Biochemist: The target is a DUF427 domain-containing protein from Rhodospirillales, possibly one domain of it. Target sequence: MTDESHRAEISMAGEPYVAKVAGVTVARSDRAMVLEEVYGEKSYPPVIYFPREDVAAESLQPTDHHSHCPIKGDASYFTVKADGEALENAAWTYPQPLPQAAAVKGYVAFYPDKVIVERA
The binder is an antibody Fv, numbered straight along each chain. Starting design: VH: QVQLQQSGDDLVKPGASVKLSCKASGYRFKYSNMDWIKQRPGQGLEWIGRIYPKSRDTYYNEIFKGKATLTVDISSSTAYIQLSSLSSEDSAVYFCARLDFQLYKLDYWGQGTSVTVSS VL: DIQMTQSPASLSASVGETVTITCRTSGDVYNILAWYQQKQGKSPQLLVYNADNLADGVPSRFSGSGSVTQYTLKISSLQPEDFGNYYCQHGYLIPFTFGGGTKVEIK

Co-folded model of the target and the binder:
């Protein structure tokens, strides 16, 4: 159990989102979730999580990279491929998330500095 | 290739202000947090604060509130730190570093800018 | 703020030796703990994140371990390029804080 000052808050995005690489859509969903990671009164910028079935399967190549978050759990990573681009470890998923991240189990998120994520 | 190119070293007078720059390339600057770190000669590292370029949201180590002001210019992919009311304790090397928010690590660092406050 | 106590402050070792540096934290950092190498006059370079994950391009002779409040960086078979300063850093909460550093010198 982590300190209460470090927590995750998850809600439905409530509108369609897309993820793009070099103008090519790699994900589009009406059911995206928004995760905000909070440190006391401050938060990181919100992260958009896409249901796995709403991500183009051919654009995700699993990698050996992994990470651990004390409130979200263990993440697995993908290289994102589209239009001749290959963005190493540019997406992640929590296959078995901890309770605070349960709502995004198996969802896919993208690094926004590598993959354009925006309202559709 | 991610690169952070910092402005040249400065010699400044006590009581003055200085504004240091950190120009980013090789990634989407607007969507990645930038941290600033201070290192006094022969001493360790102190985290100053963070800015998220898209929102301009800032986060400061309490000991640097009132001393440091973080800003960005998105069109030039440049982050800035302004240090005010300079004293000898502000003589240090100042680094910019990119935060990987998913891994909670500072993965790329600028080369540092040395600020010397004349006595 | 979480305080970081790093030991030793300095050590001397020969090429080929194995050295160990420790970092104690004043509270649980939940393995969000990084190690950096800084050579004289240069910027820090990330070696390890999440306590035991090696950063890209870092030689396998570096390894990290630990949990809760005690973390270790191990450098097996020291090479000439490994001499310099080493810092731990937690990223669990803001402010990030760094250990006081360990200077690794050639014997």
């Amino acid at each position: 159990m982590t300190d209460e000052s470090h927590r995750a808050e998850i809600s439905m995005a409530g509108e369609p989102y897309v993820a793009k690489v070099a103008g090519v859509t790699v994900a589009r969903s009406d059911r995206a979730m928004v995760l905000e990671e909070v440190y006391g009164e401050k938060s990181y910028p919100p992260v958009i999580y896409f249901p796995r079935e709403d991500v183009a399967a051919e654009s995700l190549q699993p990698t050996d990279h992994h990470s651990h978050c004390p409130i979200k759990g263990d993440a697995s990573y993908f290289t994102v491929k589209a239009d001749g681009e290959a963005l190493e470890n540019a997406a992640w998923t929590y296959p078995q998330p901890l309770p605070q991240a349960a709502a995004v189990k198996g969802y896919v998120a993208f690094y926004p500095d590598k993959v354009i994520v925006e309202r559709a | 290739q991610v690169q952070l190119q910092q402005s040249g070293d400065d010699l400044v007078k006590p009581g003055a202000s200085v504004k240091l720059s950190c120009k980013a390339s090789g990634y989407r600057f607007k969507y990645s947090n930038m941290d600033w770190i201070k290192q006094r000669p022969g001493q360790g590292l102190e985290w100053i604060g963070r800015i998220y370029p898209k929102s301009r949201d800032t986060y400061y180590n309490e000991i640097f509130k009132g001393k440091a002001t973080l800003t960005v210019d998105i069109s030039s992919s440049t982050a800035y730190i302004q240090l005010s009311s300079l004293s000898s304790e502000d003589s240090a090397v100042y680094f910019c570093a990119r935060l990987d928010f998913q891994l909670y690590k500072l993965d790329y660092w600028g080369q540092g800018t040395s600020v010397t406050v004349s006595s | 703020d979480i305080q970081m106590t790093q030991s030793p402050a300095s050590l001397s070792a020969s090429v080929g030796e194995t050295v160990t540096i420790t970092c104690r934290t004043s509270g649980d950092v939940y393995n969000i703990l990084a190690w950096y190498q800084q050579k004289q006059g240069k910027s820090p370079q990330l070696l390890v994140y999440n306590a035991d994950n090696l950063a890209d391009g870092v030689p396998s002779r570096f390894s990290g371990s630990g949990s809760v409040t005690q973390y270790t960086l191990k450098i097996s078979s020291l090479q000439p390029e490994d001499f310099g300063n080493y810092y731990c850093q937690h990223g669990y909460l803001i402010p990030f804080t760094f250990g006081g550093g360990t200077k690794v010198e050639i014997k």
What does the site look like?

Structural biologist: It is a mixed surface. Aromatic residues Y44, Y77, W92 and Y111 sit near its middle, with charged E37, K42, K72 and D113 around them and H6 and P70 on the side facing VL. I tag binder residues VH or VL; untagged residues belong to the target. In the starting model, VH F101 in CDR-H3 lies against the aromatic group, VH R98 forms a salt bridge with D113, and VH R28 hydrogen-bonds to the backbone of P112 and V115. Structures and verdicts alike are computed: each call on binding comes from a predicted interface score, not an experiment.

Biochemist: Start with that central residue. What does VH F101->M do?

Structural biologist: This variant is less likely to bind, by the model. F101 packs on Y44, V47, W92, Y111 and P112; M101 keeps only Y44. VH Q102 gains a hydrogen bond to W92, but that doesn't make up the difference. The likely cause is the loss of broad aromatic contact. The starting design stays the reference.

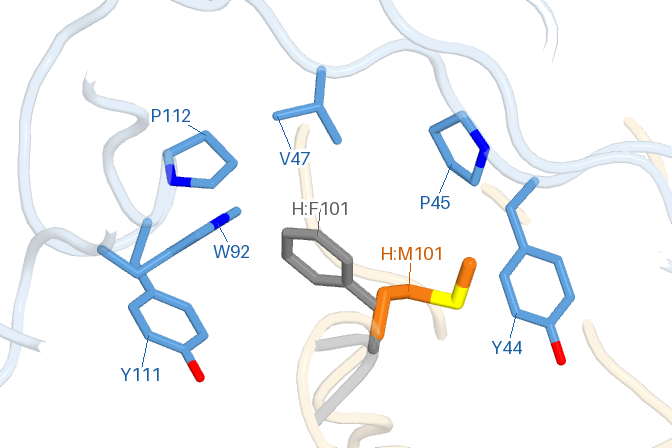
VH F101->M beside target residues Y44, V47, W92, Y111 and P112, with the old side chain gray, the new one orange and the target blue. These views use one predicted model apiece and draw its polar contacts as dashes; the description keeps to bonds found in a majority of the models.

Biochemist: Now the light chain: VL L93->D, in CDR-L3?

Structural biologist: By the model, it is more likely to bind, so D93 joins the reference. L93 makes only slight contact with D3, S5, H6 and Y39, while D93 packs on Y39. VH Y104 also picks up packing on H6. A polar side chain may suit this polar edge better than leucine, though these contacts explain the gain only in part.

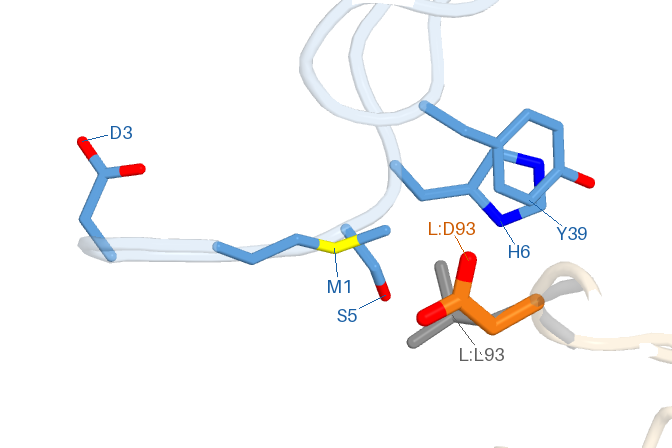
VL L93->D near target residues D3, S5, H6 and Y39.

Biochemist: VH Y104 is in CDR-H3, near E37. What about Y104->K?

Structural biologist: It comes out level with the reference, which stays put. Y104 hydrogen-bonds to E37 and packs on E37, H6 and Y44. K104 trades that for a salt bridge with E37 and packing on Y39 and Y44, but it also sits close to K72, another positive charge. The attraction and the repulsion may roughly cancel.

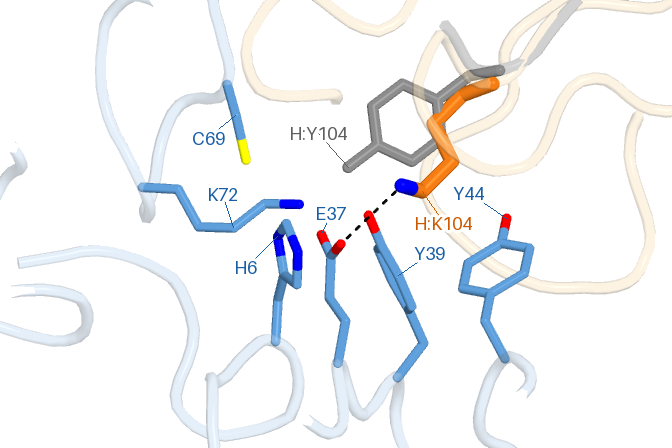
VH Y104->K near target residues E37, Y39, Y44 and K72.

Biochemist: And an acid there, Y104->D, together with VH Y59->F in CDR-H2?

Structural biologist: No real change in predicted binding, so the reference holds. D104 makes no lasting contact with the target, and VH Q102 loses its hydrogen bond to K72. F59 still packs on K42, now on S43 too, but gives up Y59's hydrogen bond to the backbone of S43. Those losses look larger than the verdict suggests, and the contacts don't explain why.

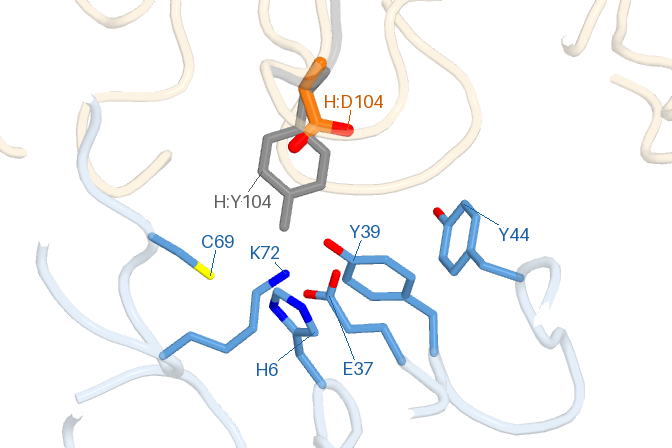
VH Y104->D, from the variant that also has Y59->F, near target residues H6, E37, Y44 and K72.

Biochemist: Back to VH F101, this time F101->K?

Structural biologist: Less likely to bind, the model says, and the reference is unchanged. K101 touches only Y44. Q102 loses its packing on Y77 and its hydrogen bond to K72, and Y104 loses H6. As with methionine, the probable reason is that a flexible chain doesn't replace the phenylalanine's aromatic contacts.

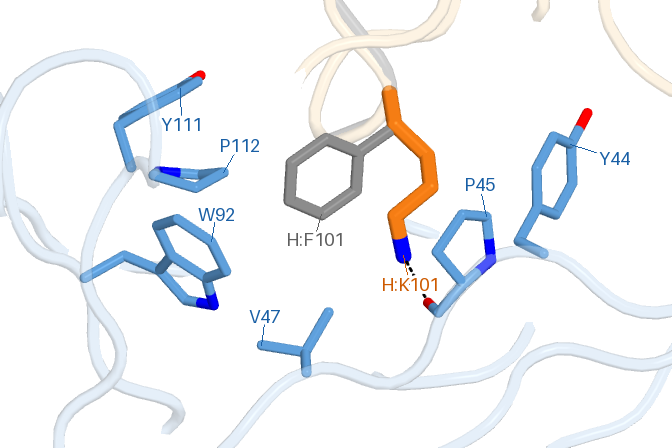
VH F101->K near target residues Y44, V47, W92, Y111 and P112.

Biochemist: What if F101->M comes with two CDR-L1 swaps, VL Y30->D and VL I32->L?

Structural biologist: About as likely to bind as the reference, which therefore stays. M101 now packs on P45, Y111 and P112. L32 keeps P70 and adds H6, whereas D30 has little contact left. VH S32 gains a hydrogen bond to D113, but VL D93 loses Y39. Something here may offset the cost of methionine, but the three swaps can't be separated.

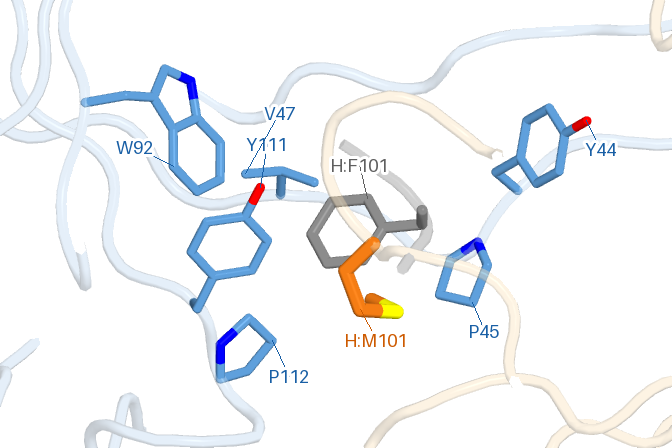
VH F101->M, from the variant that also has VL Y30->D and I32->L, near target residues Y44, P45, Y111 and P112.

Biochemist: Next, VH D100->E in CDR-H3 with VL Y92->L in CDR-L3?

Structural biologist: Much less likely to bind, by the model; neither swap is kept. E100 still hydrogen-bonds to Y111 and packs on it. L92 keeps its packing on H6 but loses P70 and a hydrogen bond from its own backbone to H6. Q102 also loses contacts with K72 and Y77. The visible damage is mostly away from E100, which hints at Y92->L without proving it.

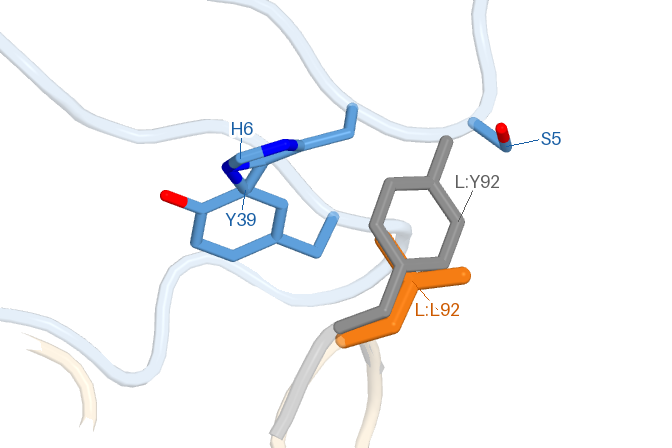
VL Y92->L, from the variant that also has VH D100->E, near target residues S5, H6 and Y39, with the old binder laid onto the new pose.

Biochemist: VH Y104->T, by itself?

Structural biologist: It is much less likely to bind, the model predicts, and the reference stands. The placement of T104 is too uncertain for its contacts to be read. Small size alone is a weak explanation, since the variant with D104 held level.

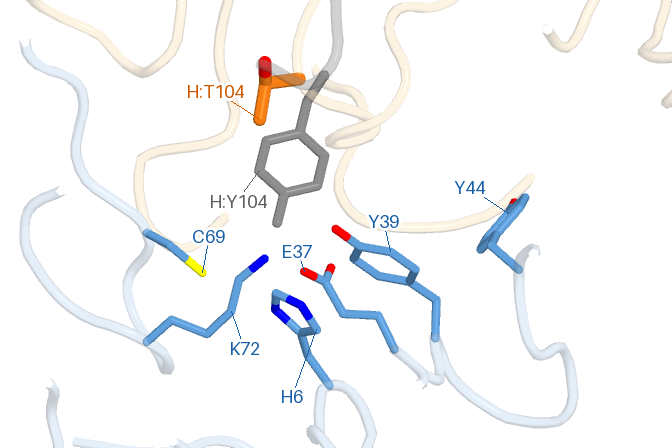
VH Y104->T near target residues H6, E37, Y44 and K72.

Biochemist: VH F101->G, which removes the side chain altogether?

Structural biologist: That makes binding less likely, by the model, so F101 remains. G101 has no lasting contact with the target, and all five of phenylalanine's packing partners are lost. With no side chain, glycine presumably leaves the aromatic patch uncovered.

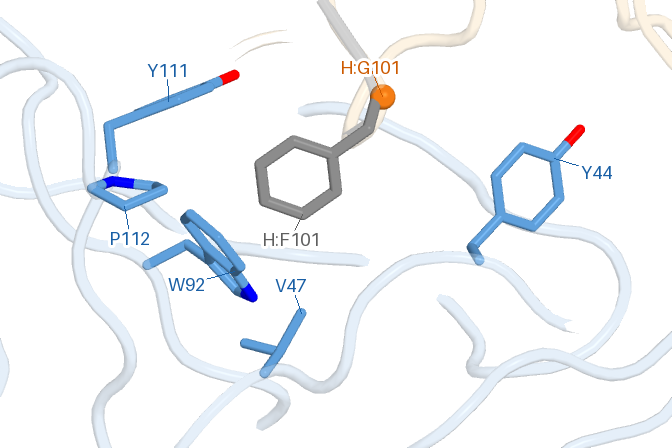
VH F101->G near target residues Y44, V47, W92, Y111 and P112.

Biochemist: Now three together: VH Y104->H, VL I32->L and VL P95->S, the last in CDR-L3?

Structural biologist: This variant is more likely to bind, by the model, and all three swaps enter the reference. H104 hydrogen-bonds to Y44 and packs on it, though it gives up E37 and H6. L32 keeps P70. S95 hydrogen-bonds to K42, where P95 had no lasting contact, and D93 now forms a salt bridge with K42. The new polar contacts at K42 probably help, but no single swap can claim the gain.

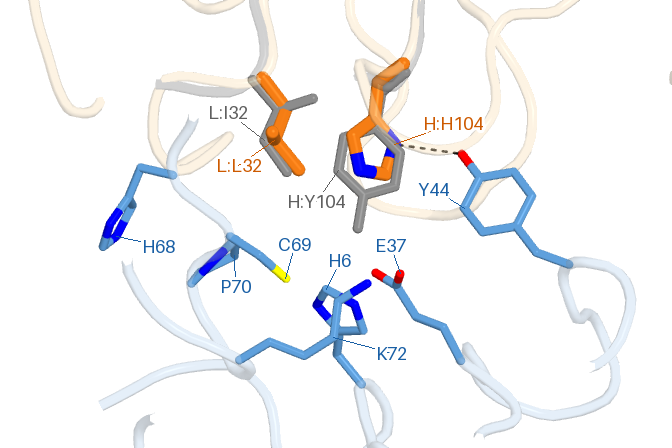
VH Y104->H and VL I32->L near target residues E37, Y44, P70 and K72.

Biochemist: Three aromatic or charged changes in VH: Y31->R in CDR-H1, with F101->Y and L103->Y in CDR-H3?

Structural biologist: Much less likely to bind, in the model's view, and the reference is untouched. None of the three new side chains is placed reliably, so there are no contacts to compare. What is at stake is Y31's packing on P112 and D113 and F101's on the aromatic patch. The cause can't be assigned.

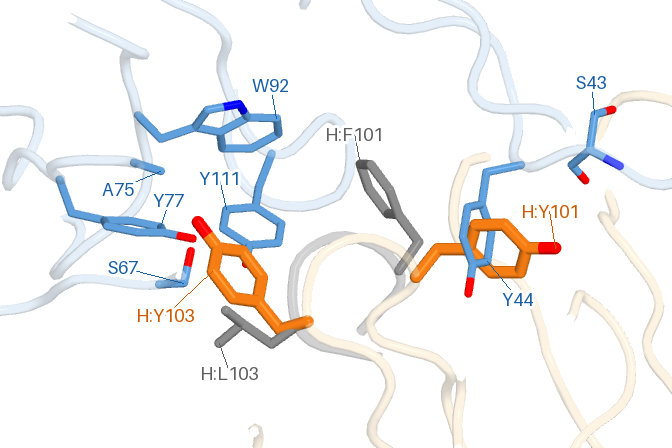
VH F101->Y and L103->Y, from the variant that also has Y31->R, near target residues Y44, S67, Y77, W92 and Y111, laid onto the earlier design's pose.

Biochemist: VH R28->N in CDR-H1 with VH Y52->F in CDR-H2?

Structural biologist: The model rates it less likely to bind, so both originals stay. N28 keeps D113 but loses the hydrogen bonds to the backbone of P112 and V115, and the packing on I116. F52 packs on P45 just as Y52 does. On the light chain, D93 loses K42. Asparagine is shorter than arginine and uncharged, which may be why it holds less of this edge.

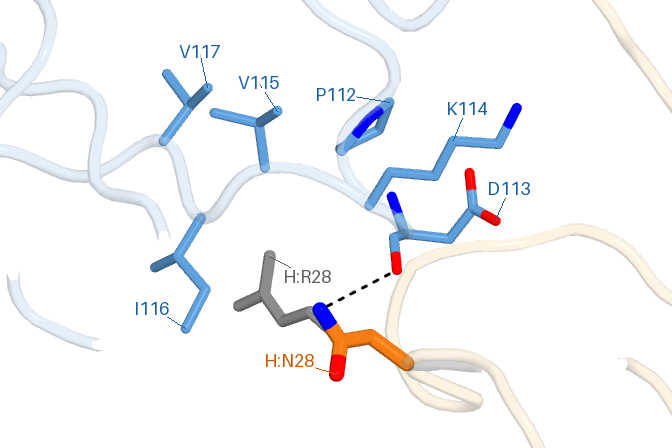
VH R28->N, from the variant that also has Y52->F, near target residues P112, D113, V115 and I116.

Biochemist: VH F101->M once more, now with VH L103->D?

Structural biologist: More likely to bind, by the model, and both swaps join the reference. M101 packs on Y44 and P45, fewer partners than F101 had. D103 hydrogen-bonds to S67, where L103 had only slight contacts. Q102 gains hydrogen bonds to K72 and W92 but loses its packing on Y77. The polar contact at S67 is a plausible source of the gain, though L103->D was not tried alone.

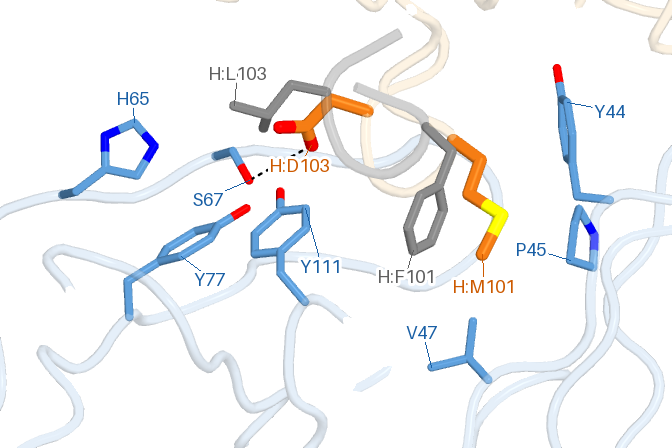
VH F101->M and L103->D near target residues Y44, P45, V47, S67 and Y111.

Biochemist: VH H104->K, with VH S55->D in CDR-H2 and VL Y30->D?

Structural biologist: Less likely to bind, according to the model; the reference keeps H104. In this reference H104 hydrogen-bonds to E37 and packs on E37 and Y44. K104 makes a salt bridge with E37 but again sits near K72, so repulsion may count against it. D55 touches nothing, and D30 packs on P70. Q102 loses W92, and VL N31 loses P70. The blame can't be divided.

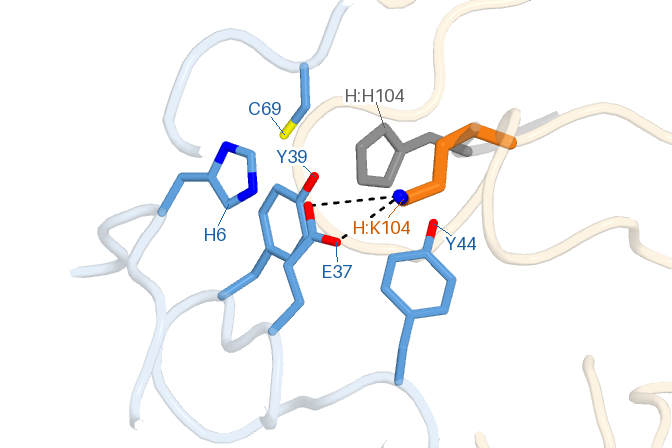
VH H104->K, from the variant that also has VH S55->D and VL Y30->D, near target residues H6, E37, Y39 and Y44.

Biochemist: Three swaps in CDR-H3: VH M101->I, D103->L and H104->Y?

Structural biologist: This one is less likely to bind, by the model, and the reference stays. I101 packs on Y44 and P45 as M101 does, and Y104 matches H104's contacts with E37 and Y44. L103, however, loses the hydrogen bond to S67, which a nonpolar side chain can't make. That is the clearest local loss, though Q102 also gives up K72.

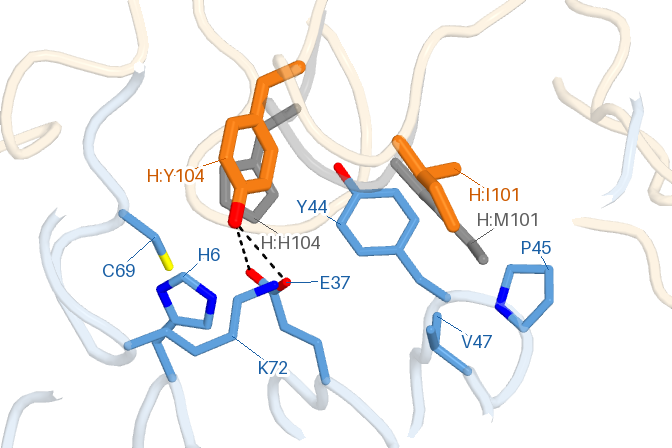
VH M101->I and H104->Y, from the variant that also has D103->L, near target residues E37, Y44, P45 and K72.

Biochemist: And VH Y27->F in CDR-H1, VH Y59->N and VL Y30->R?

Structural biologist: Predicted binding hardly moves, so the reference is kept. F27 still packs on D113. N59 has only slight contact with K42 and loses the hydrogen bond to the backbone of S43. R30, like Y30, does little. These edge positions may simply carry little weight.

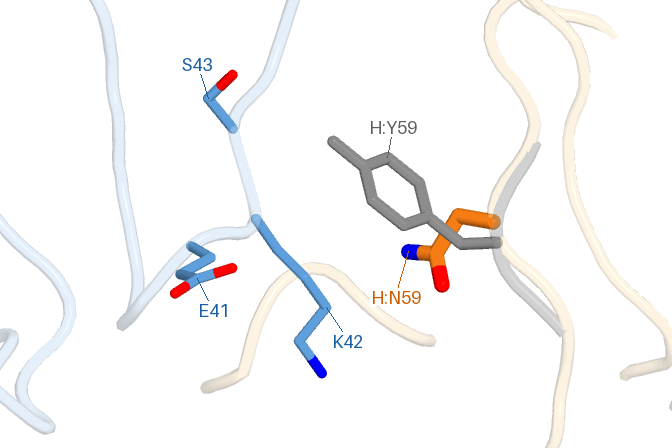
VH Y59->N, from the variant that also has VH Y27->F and VL Y30->R, near target residues E41, K42 and S43.

Biochemist: Which design is best overall?

Structural biologist: The one with VH F101->M, L103->D and Y104->H, plus VL I32->L, L93->D and P95->S. By the model it is much more likely to bind than the starting design. Final design: VH: QVQLQQSGDDLVKPGASVKLSCKASGYRFKYSNMDWIKQRPGQGLEWIGRIYPKSRDTYYNEIFKGKATLTVDISSSTAYIQLSSLSSEDSAVYFCARLDMQDHKLDYWGQGTSVTVSS VL: DIQMTQSPASLSASVGETVTITCRTSGDVYNLLAWYQQKQGKSPQLLVYNADNLADGVPSRFSGSGSVTQYTLKISSLQPEDFGNYYCQHGYDISFTFGGGTKVEIK

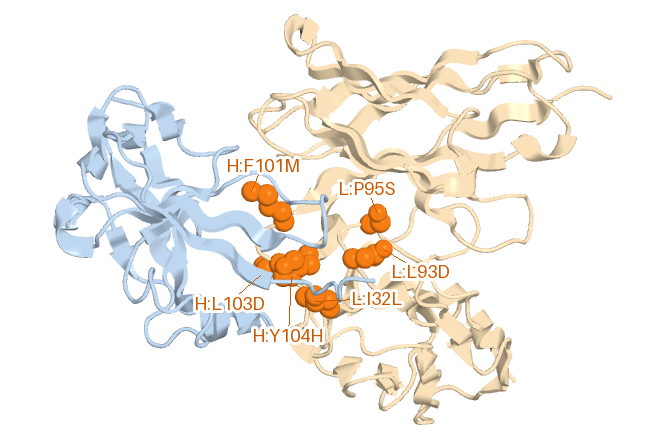
The whole final complex, with the target pale blue, the binder pale orange and the side chains that differ from the start shown as orange spheres.

Biochemist: So what does this target want from a binder?

Structural biologist: The predictions favor a CDR-H3 that fills the middle and makes polar contacts around it. VH Q102 reaches K72, Y77, W92 and Y94, D100 holds Y111, and R98 pairs with D113. Q102 and R98 were never swapped, so their importance is inferred from contacts alone.

At VH 101, favor a sizeable nonpolar side chain. Glycine and lysine each lose ground alone, and so does methionine in the starting design; methionine succeeds only alongside L103->D. At VH 103, an acid that can reach S67 looks useful. At VH 104, histidine sits in the best design, but it arrived with other swaps. Avoid threonine there, and expect no gain from lysine, which meets E37 but crowds K72.

At the D113 edge, keep VH R28, with some doubt because its swap came paired. On the light chain, an acid at VL 93 is favored on its own evidence, and with serine at VL 95 it engages K42. Keep VL Y92 against H6, again with doubt, as its loss was tested beside another swap. VH Y59 and VL Y30 appear tolerant, so they are weaker places to look for improvement.